Single-residue swaps in a nanobody against a DUF2188 domain-containing protein

Target, a DUF2188 domain-containing protein from Pseudomonadaceae: MDKYHVNPTPMGWELTDQQSQETVLRTLTKDEMFTGLDSLMEGKTASVEVYDRHGTLEEERPYPGSSHPVSTR

Starting nanobody, numbered sequentially rather than by an antibody scheme: QVQLQESGGGLVQPGGSLRLSCAASGLTGSYSIWSWYRQAPGKERELVATTLSGSSFTQYADSVKGRFTISRDNAKNTVSLQMNSLKPEDTAVYYCNLKEIGGGSVDSYWGQGTQVTVSS

Predicted starting complex, target first:
Amino acid sequence: MDKYHVNPTPMGWELTDQQSQETVLRTLTKDEMFTGLDSLMEGKTASVEVYDRHGTLEEERPYPGSSHPVSTR
Amino acid sequence: QVQLQESGGGLVQPGGSLRLSCAASGLTGSYSIWSWYRQAPGKERELVATTLSGSSFTQYADSVKGRFTISRDNAKNTVSLQMNSLKPEDTAVYYCNLKEIGGGSVDSYWGQGTQVTVSS
């Protein structure tokens, strides 16, 4: 199963593939990140772990799954 | 305004190959997510393949893995779908989708579709 992390950065947000360590997507906002993420993960079996600014796991989003946009600050 | 032009569809025998292309004009965003979707009569539209400009990310529906290859030419703003070992189940209208991410928004664009028919 493919594994990804979403982390905040000083300039926004980044999505990183945990097997390859490649940064797949960078965005300015969290909303852009989740919209892009949902598009990239459509049809894929993956687990996406979302971290907050303290480095704490905030959310785990399975794919496929009931992906709702999580509008958090 | 972004416009997408699809080409390469047609009629082919089972086991044959086709190459679809989708060319974009008017791109303005920092990241482009290119997808191919297909819709067969009486079925829901399904994702076939996705790639992202600026990274090596690709993905495929399980039903096409090993047979289809998505590729892109960023200099020409074109994405292609090489379809090998075609089956009658691949018969559908194939749509190019482009999502542009940048400037605080995500904008989505669709082509008009190209018919692929696999029949003996």
């Amino acid at each position: 199963m493919d594994k990804y992390h979403v982390n905040p950065t000083p300039m926004g947000w980044e999505l990183t593939d945990q097997q390859s360590q490649e940064t797949v997507l960078r965005t300015l906002t969290k909303d852009e990140m989740f919209t892009g993420l949902d598009s990239l993960m459509e049809g894929k079996t993956a687990s996406v772990e979302v971290y907050d600014r303290h480095g704490t796991l905030e959310e785990e989003r399975p794919y496929p799954g009931s992906s709702h946009p999580v509008s958090t600050r | 305004q972004v416009q997408l032009q699809e080409s390469g569809g047609g009629l082919v025998q089972p086991g044959g190959s086709l190459r679809l292309s989708c060319a974009a004009s008017g791109l303005t965003g920092s990241y482009s997510i290119w997808s191919w979707y297909r819709q067969a009569p009486g079925k829901e539209r399904e994702l076939v393949a996705t790639t992202l400009s600026g990274s090596s990310f690709t993905q495929y529906a399980d039903s096409v893995k090993g047979r289809f290859t998505i590729s892109r030419d960023n200099a020409k703003n074109t994405v292609s779908l090489q379809m090998n070992s075609l089956k009658p189940e691949d018969t559908a209208v194939y749509y190019c989708n482009l999502k542009e991410i940048g400037g605080g928004s995500v904008d989505s664009y669709w082509g008009q579709g190209t018919q692929v028919t696999v029949s003996s």

The target site comprises a strand (V24 to T27), a helix (E32 to M41) and nearby loop residues, including E22, E42 and K44. The nanobody's CDR2 lies against target V24 and L40, CDR3 reaches E32, and the framework meets E42. All structures and outcomes are model predictions, and experiments might show otherwise. Each swap is made in the nanobody and compared with the reference, the best design so far.

In trial 1, Y31T in CDR1 is predicted to stabilize the complex and enters the reference. Tyrosine rests on target L25 and R26, whereas threonine only grazes them. Nanobody Q59 gains a hydrogen bond to the target G43 backbone, so the smaller residue may let the binder seat differently.

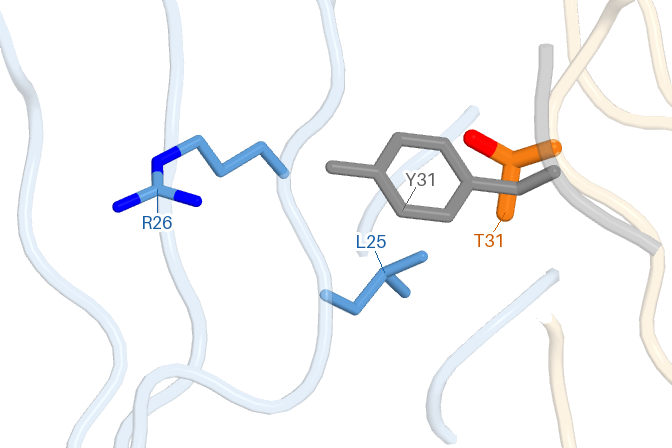
Y31T beside target L25 and R26, with the old side chain gray, the new one orange and target residues blue. Only one of the repeated predictions is pictured each time, with dashes for its possible hydrogen bonds; the text counts only contacts that most of the models share.

Trial 2, G104S in CDR3, scores far below the reference. The glycine backbone hydrogen-bonds to target E32, but the serine variant cannot be placed reliably. The loop may need a conformation, or a close approach, that only glycine allows.

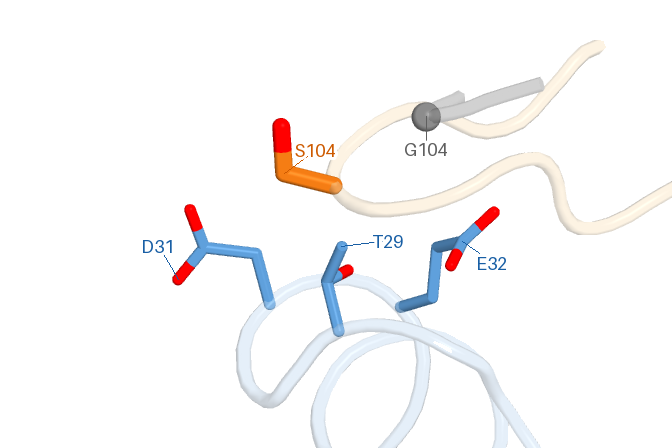
G104S laid onto the earlier pose, with target T29, D31 and E32.

With S55T in CDR2, trial 3, predicted affinity falls. Both serine and threonine lie against target V24, so the contacts do not explain the loss.

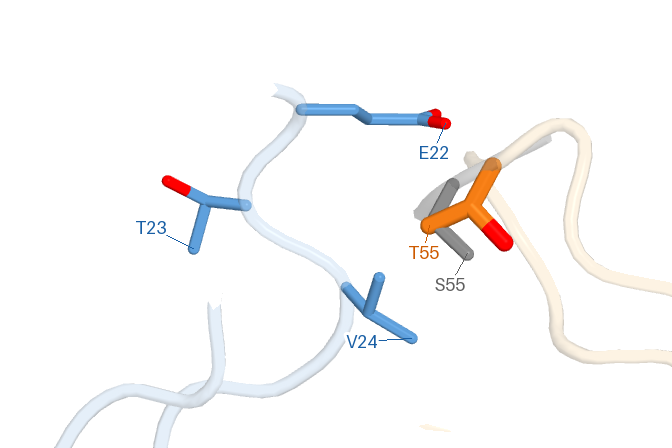
S55T with target E22, T23 and V24.

Trial 4, F57W in CDR2, comes out behind in the prediction. Phenylalanine sits against target V24, L40 and K44. Tryptophan gives up K44, reaches Y4 and hydrogen-bonds to D17. Meanwhile nanobody I33 and S55 lose packing, and Q59 loses its bond to the target E42 backbone. The larger ring seems to gain contacts at its neighbors' expense.

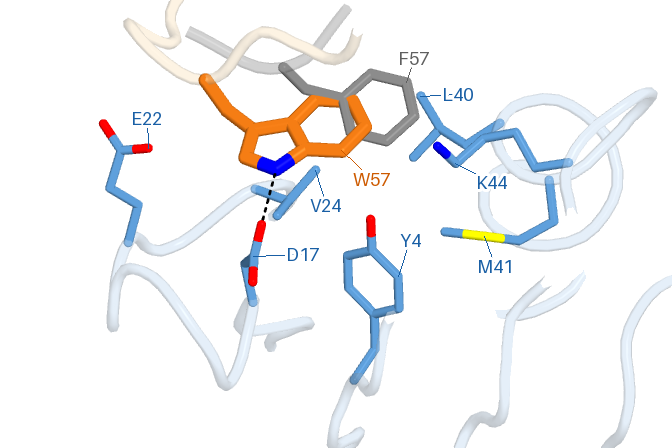
F57W with target Y4, D17, V24, L40 and K44 among the residues drawn.

I101T in CDR3, trial 5, is predicted to destabilize the complex. Isoleucine covers target L25 and E32, while threonine merely brushes that area. Nanobody G103 gains a backbone bond to target E32, but I33 leaves target G36. Reduced nonpolar coverage probably outweighs the new bond.

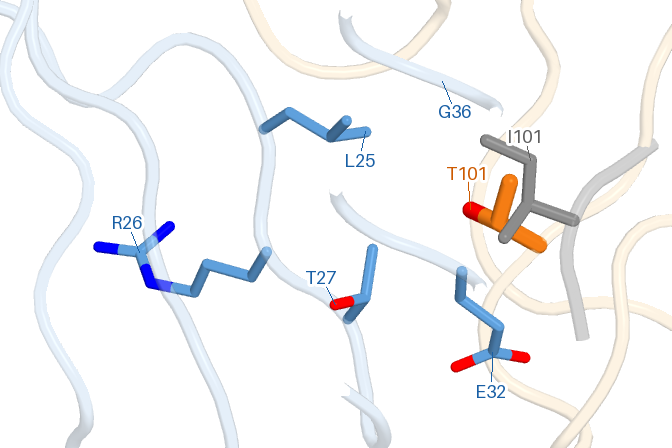
I101T with target L25, R26, T27, E32 and G36.

Trial 6, L52K in CDR2, scores below the reference. Lysine keeps leucine's contacts with target V24 and L40, adds L25 and hydrogen-bonds to the V24 backbone. However, nanobody S55 and I101 lose their packing on target V24 and L25, respectively. A long, charged side chain may fit poorly in this hydrophobic patch.

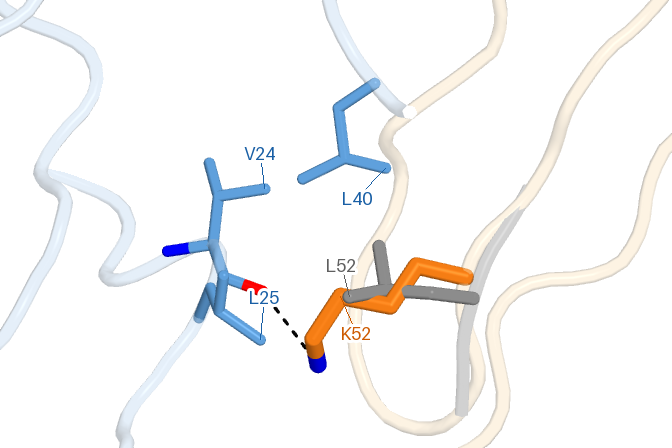
L52K with target V24, L25 and L40.

Predicted affinity rises in trial 7 with G54T in CDR2, and the swap is kept. Glycine has no consistent target contact, and threonine only skims target V24. Neighboring S55 gains a hydrogen bond to the V24 backbone, suggesting that threonine helps position the loop along the strand.

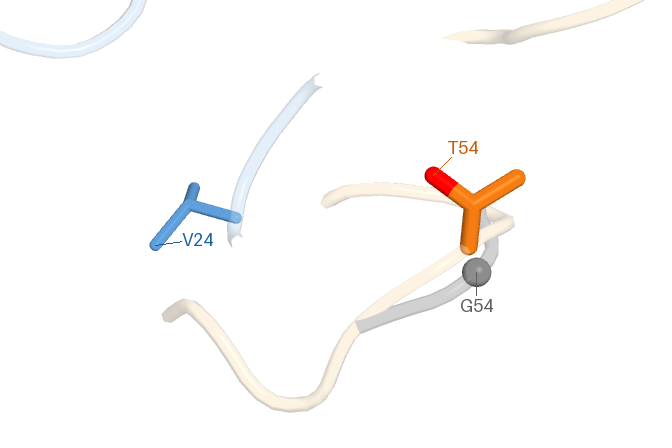
G54T beside target V24.

Trial 8, T58S in CDR2, scores about level with the reference, which stays unchanged. Threonine's faint contact with target K44 disappears and appears to have contributed little.

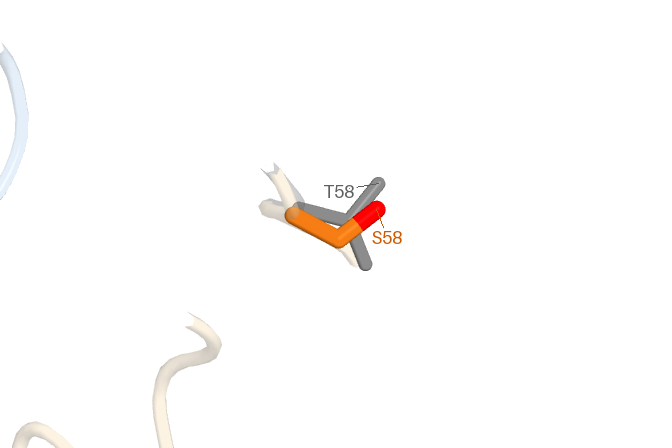
T58S, with no target residue close enough to be drawn.

In trial 9, L52G comes out far behind in the prediction. Leucine lies on target V24 and L40, and without it the model finds no dependable binding arrangement. Removing the side chain may leave a cavity or loosen CDR2.

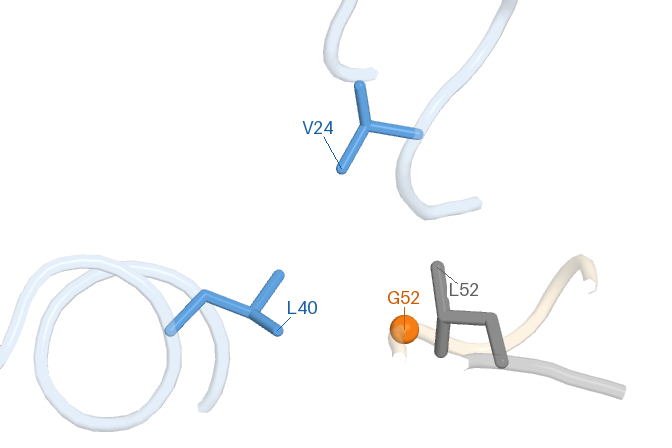
L52G with target V24 and L40.

Predicted affinity falls sharply with F57H in trial 10. Phenylalanine's packing on target V24, L40 and K44 gives way to an uncertain placement of the binder. A smaller, more polar ring is probably a poor cover for this largely nonpolar surface.

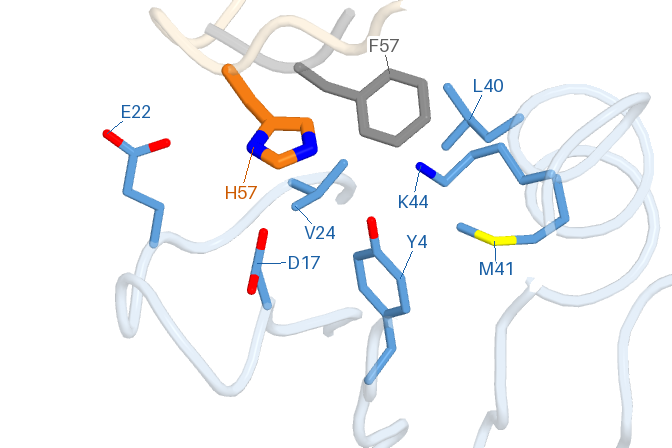
F57H with target residues including V24, L40, M41 and K44.

Trial 11, I101F, scores below the reference. The ring keeps isoleucine's contact with target E32 and adds T27 and G36, but leaves L25. Threonine also weakened the L25 contact, so reaching that leucine may matter more than bulk.

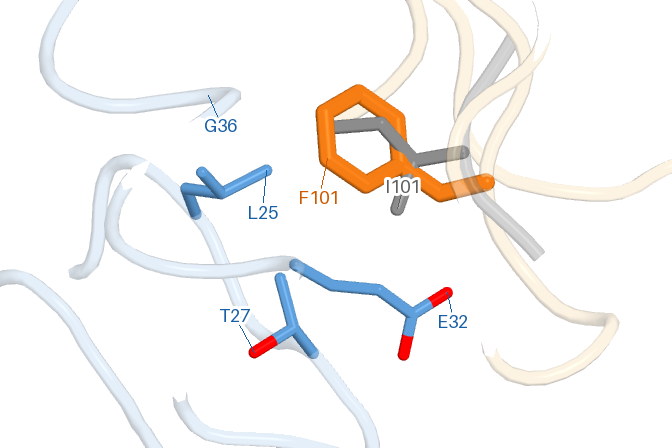
I101F with target L25, T27, E32 and G36.

L52V, trial 12, comes out ahead in the prediction and is carried forward. Valine touches target V24 and L40 more lightly than leucine does, but nanobody T50 now meets L40 and S55 meets target E22. The hydrogen bond to the V24 backbone passes from nanobody S55 to T54. Given the lysine and glycine results, a compact hydrophobic residue seems to support the loop while letting its neighbors approach.

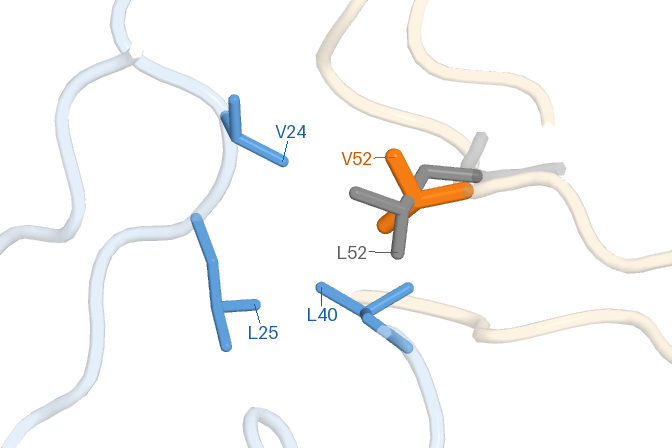
L52V with target V24, L25 and L40.

Trial 13 applies S55T to this reference and is predicted to destabilize the complex severely. Serine rests on target E22 and V24, whereas threonine lies along T23 to R26 and hydrogen-bonds to the T23 and V24 backbone. The binder shifts, and framework Y37 and L47 lose target E42. The new strand contacts apparently cannot compensate, and the added methyl group may be hard to accommodate in either background.

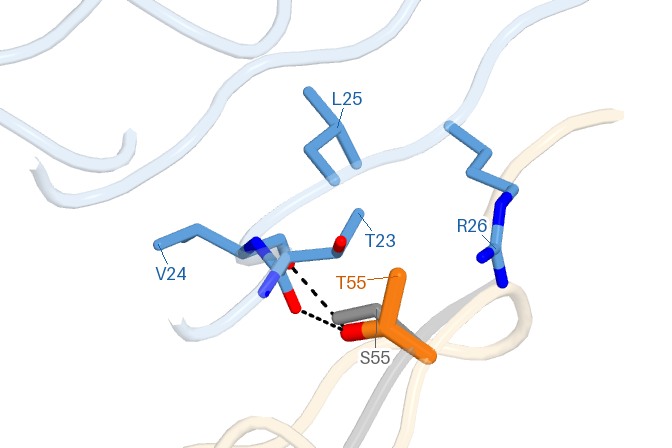
S55T with target T23, V24, L25 and R26, the old binder laid onto the new pose.

In trial 14, F57W scores far below the reference. Tryptophan retains target V24 and L40 but loses phenylalanine's contacts with Y4 and K44. Nanobody V52 gains packing and S55 a hydrogen bond, yet Y37 and T50 lose packing and T54 loses its bond to target V24. The extra bulk again appears to disturb the surrounding fit.

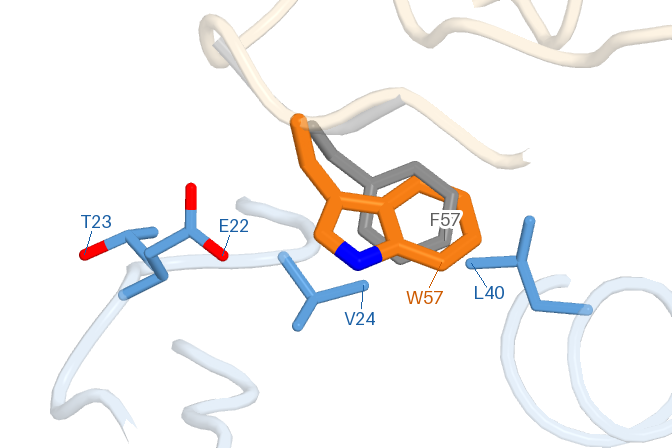
F57W with target E22, T23, V24 and L40, the old binder laid onto the new pose.

Q59S in CDR2, trial 15, raises predicted affinity and joins the reference. Serine keeps glutamine's contact with target K44 but forfeits its hydrogen bond to the E42 backbone. In CDR1, T31 now packs against target L25 and I33 against S39, so the shorter side chain may allow closer seating elsewhere.

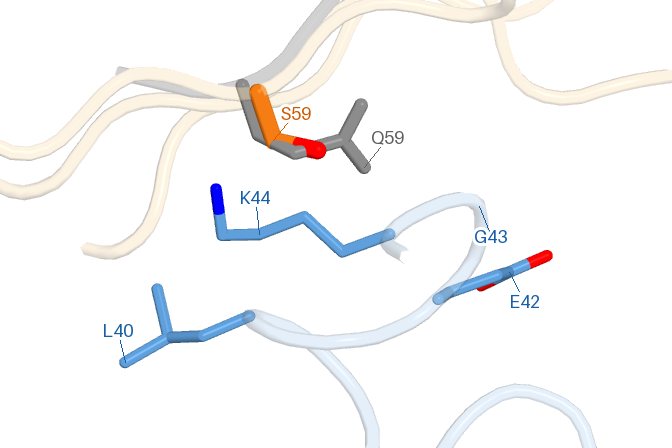
Q59S with target L40, E42, G43 and K44.

Trial 16 places F57W alongside S59 and comes out far behind in the prediction. Tryptophan keeps target Y4, V24 and L40 and hydrogen-bonds to D17, but abandons M41 and K44. Nanobody S55 gains a bond to the target T23 backbone, while I33 and T50 lose packing and T54 loses its V24 bond. In every background tried, the larger ring costs the K44 contact and unsettles other residues.

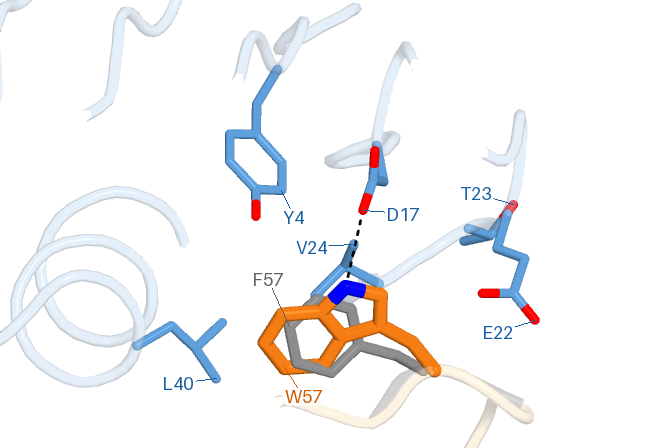
F57W with target residues including Y4, D17, V24 and L40, the old binder laid onto the new pose.

The best design is that of trial 15, carrying Y31T, L52V, G54T and Q59S. It scores far above the starting nanobody, and its interface is modelled with confidence.

Final sequence: QVQLQESGGGLVQPGGSLRLSCAASGLTGSTSIWSWYRQAPGKERELVATTVSTSSFTSYADSVKGRFTISRDNAKNTVSLQMNSLKPEDTAVYYCNLKEIGGGSVDSYWGQGTQVTVSS

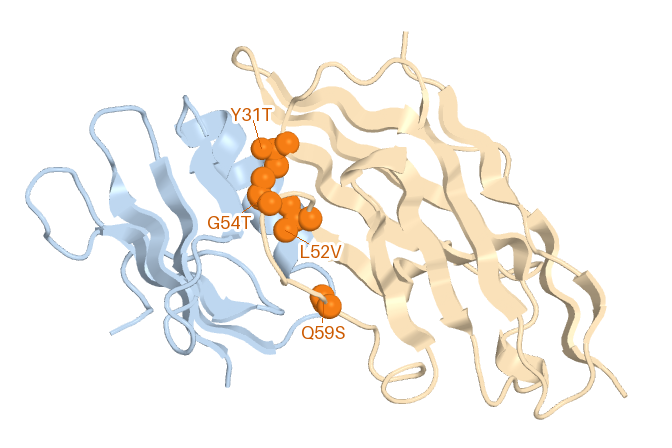
The final complex, with the target pale blue, the binder pale orange and side chains that differ from the start as orange spheres.

Against this target, the predictions favor well-fitted nonpolar packing bordered by hydrogen bonds. The target surface around V24 and L40 is best served by phenylalanine at binder position 57 and a compact valine at 52, with I33 and T50 also covering L40. Target L25 is suited by isoleucine at 101 and threonine at 31. Small polar residues, binder T54, S55 and S56, engage target V24 and E22, and a short serine at 59 suffices beside K44. The CDR3 backbone at G102, G104 and S105 hydrogen-bonds to target E32, while framework Y37 and L47 hold E42, although those framework positions were not varied.

The predictions disfavor tryptophan or histidine at binder position 57, lysine or glycine at 52, threonine at 55, threonine or phenylalanine at 101, and serine in place of G104. An added hydrogen bond is not enough when it displaces neighboring contacts, and a smaller side chain can be favored when the rest of the interface fits better around it.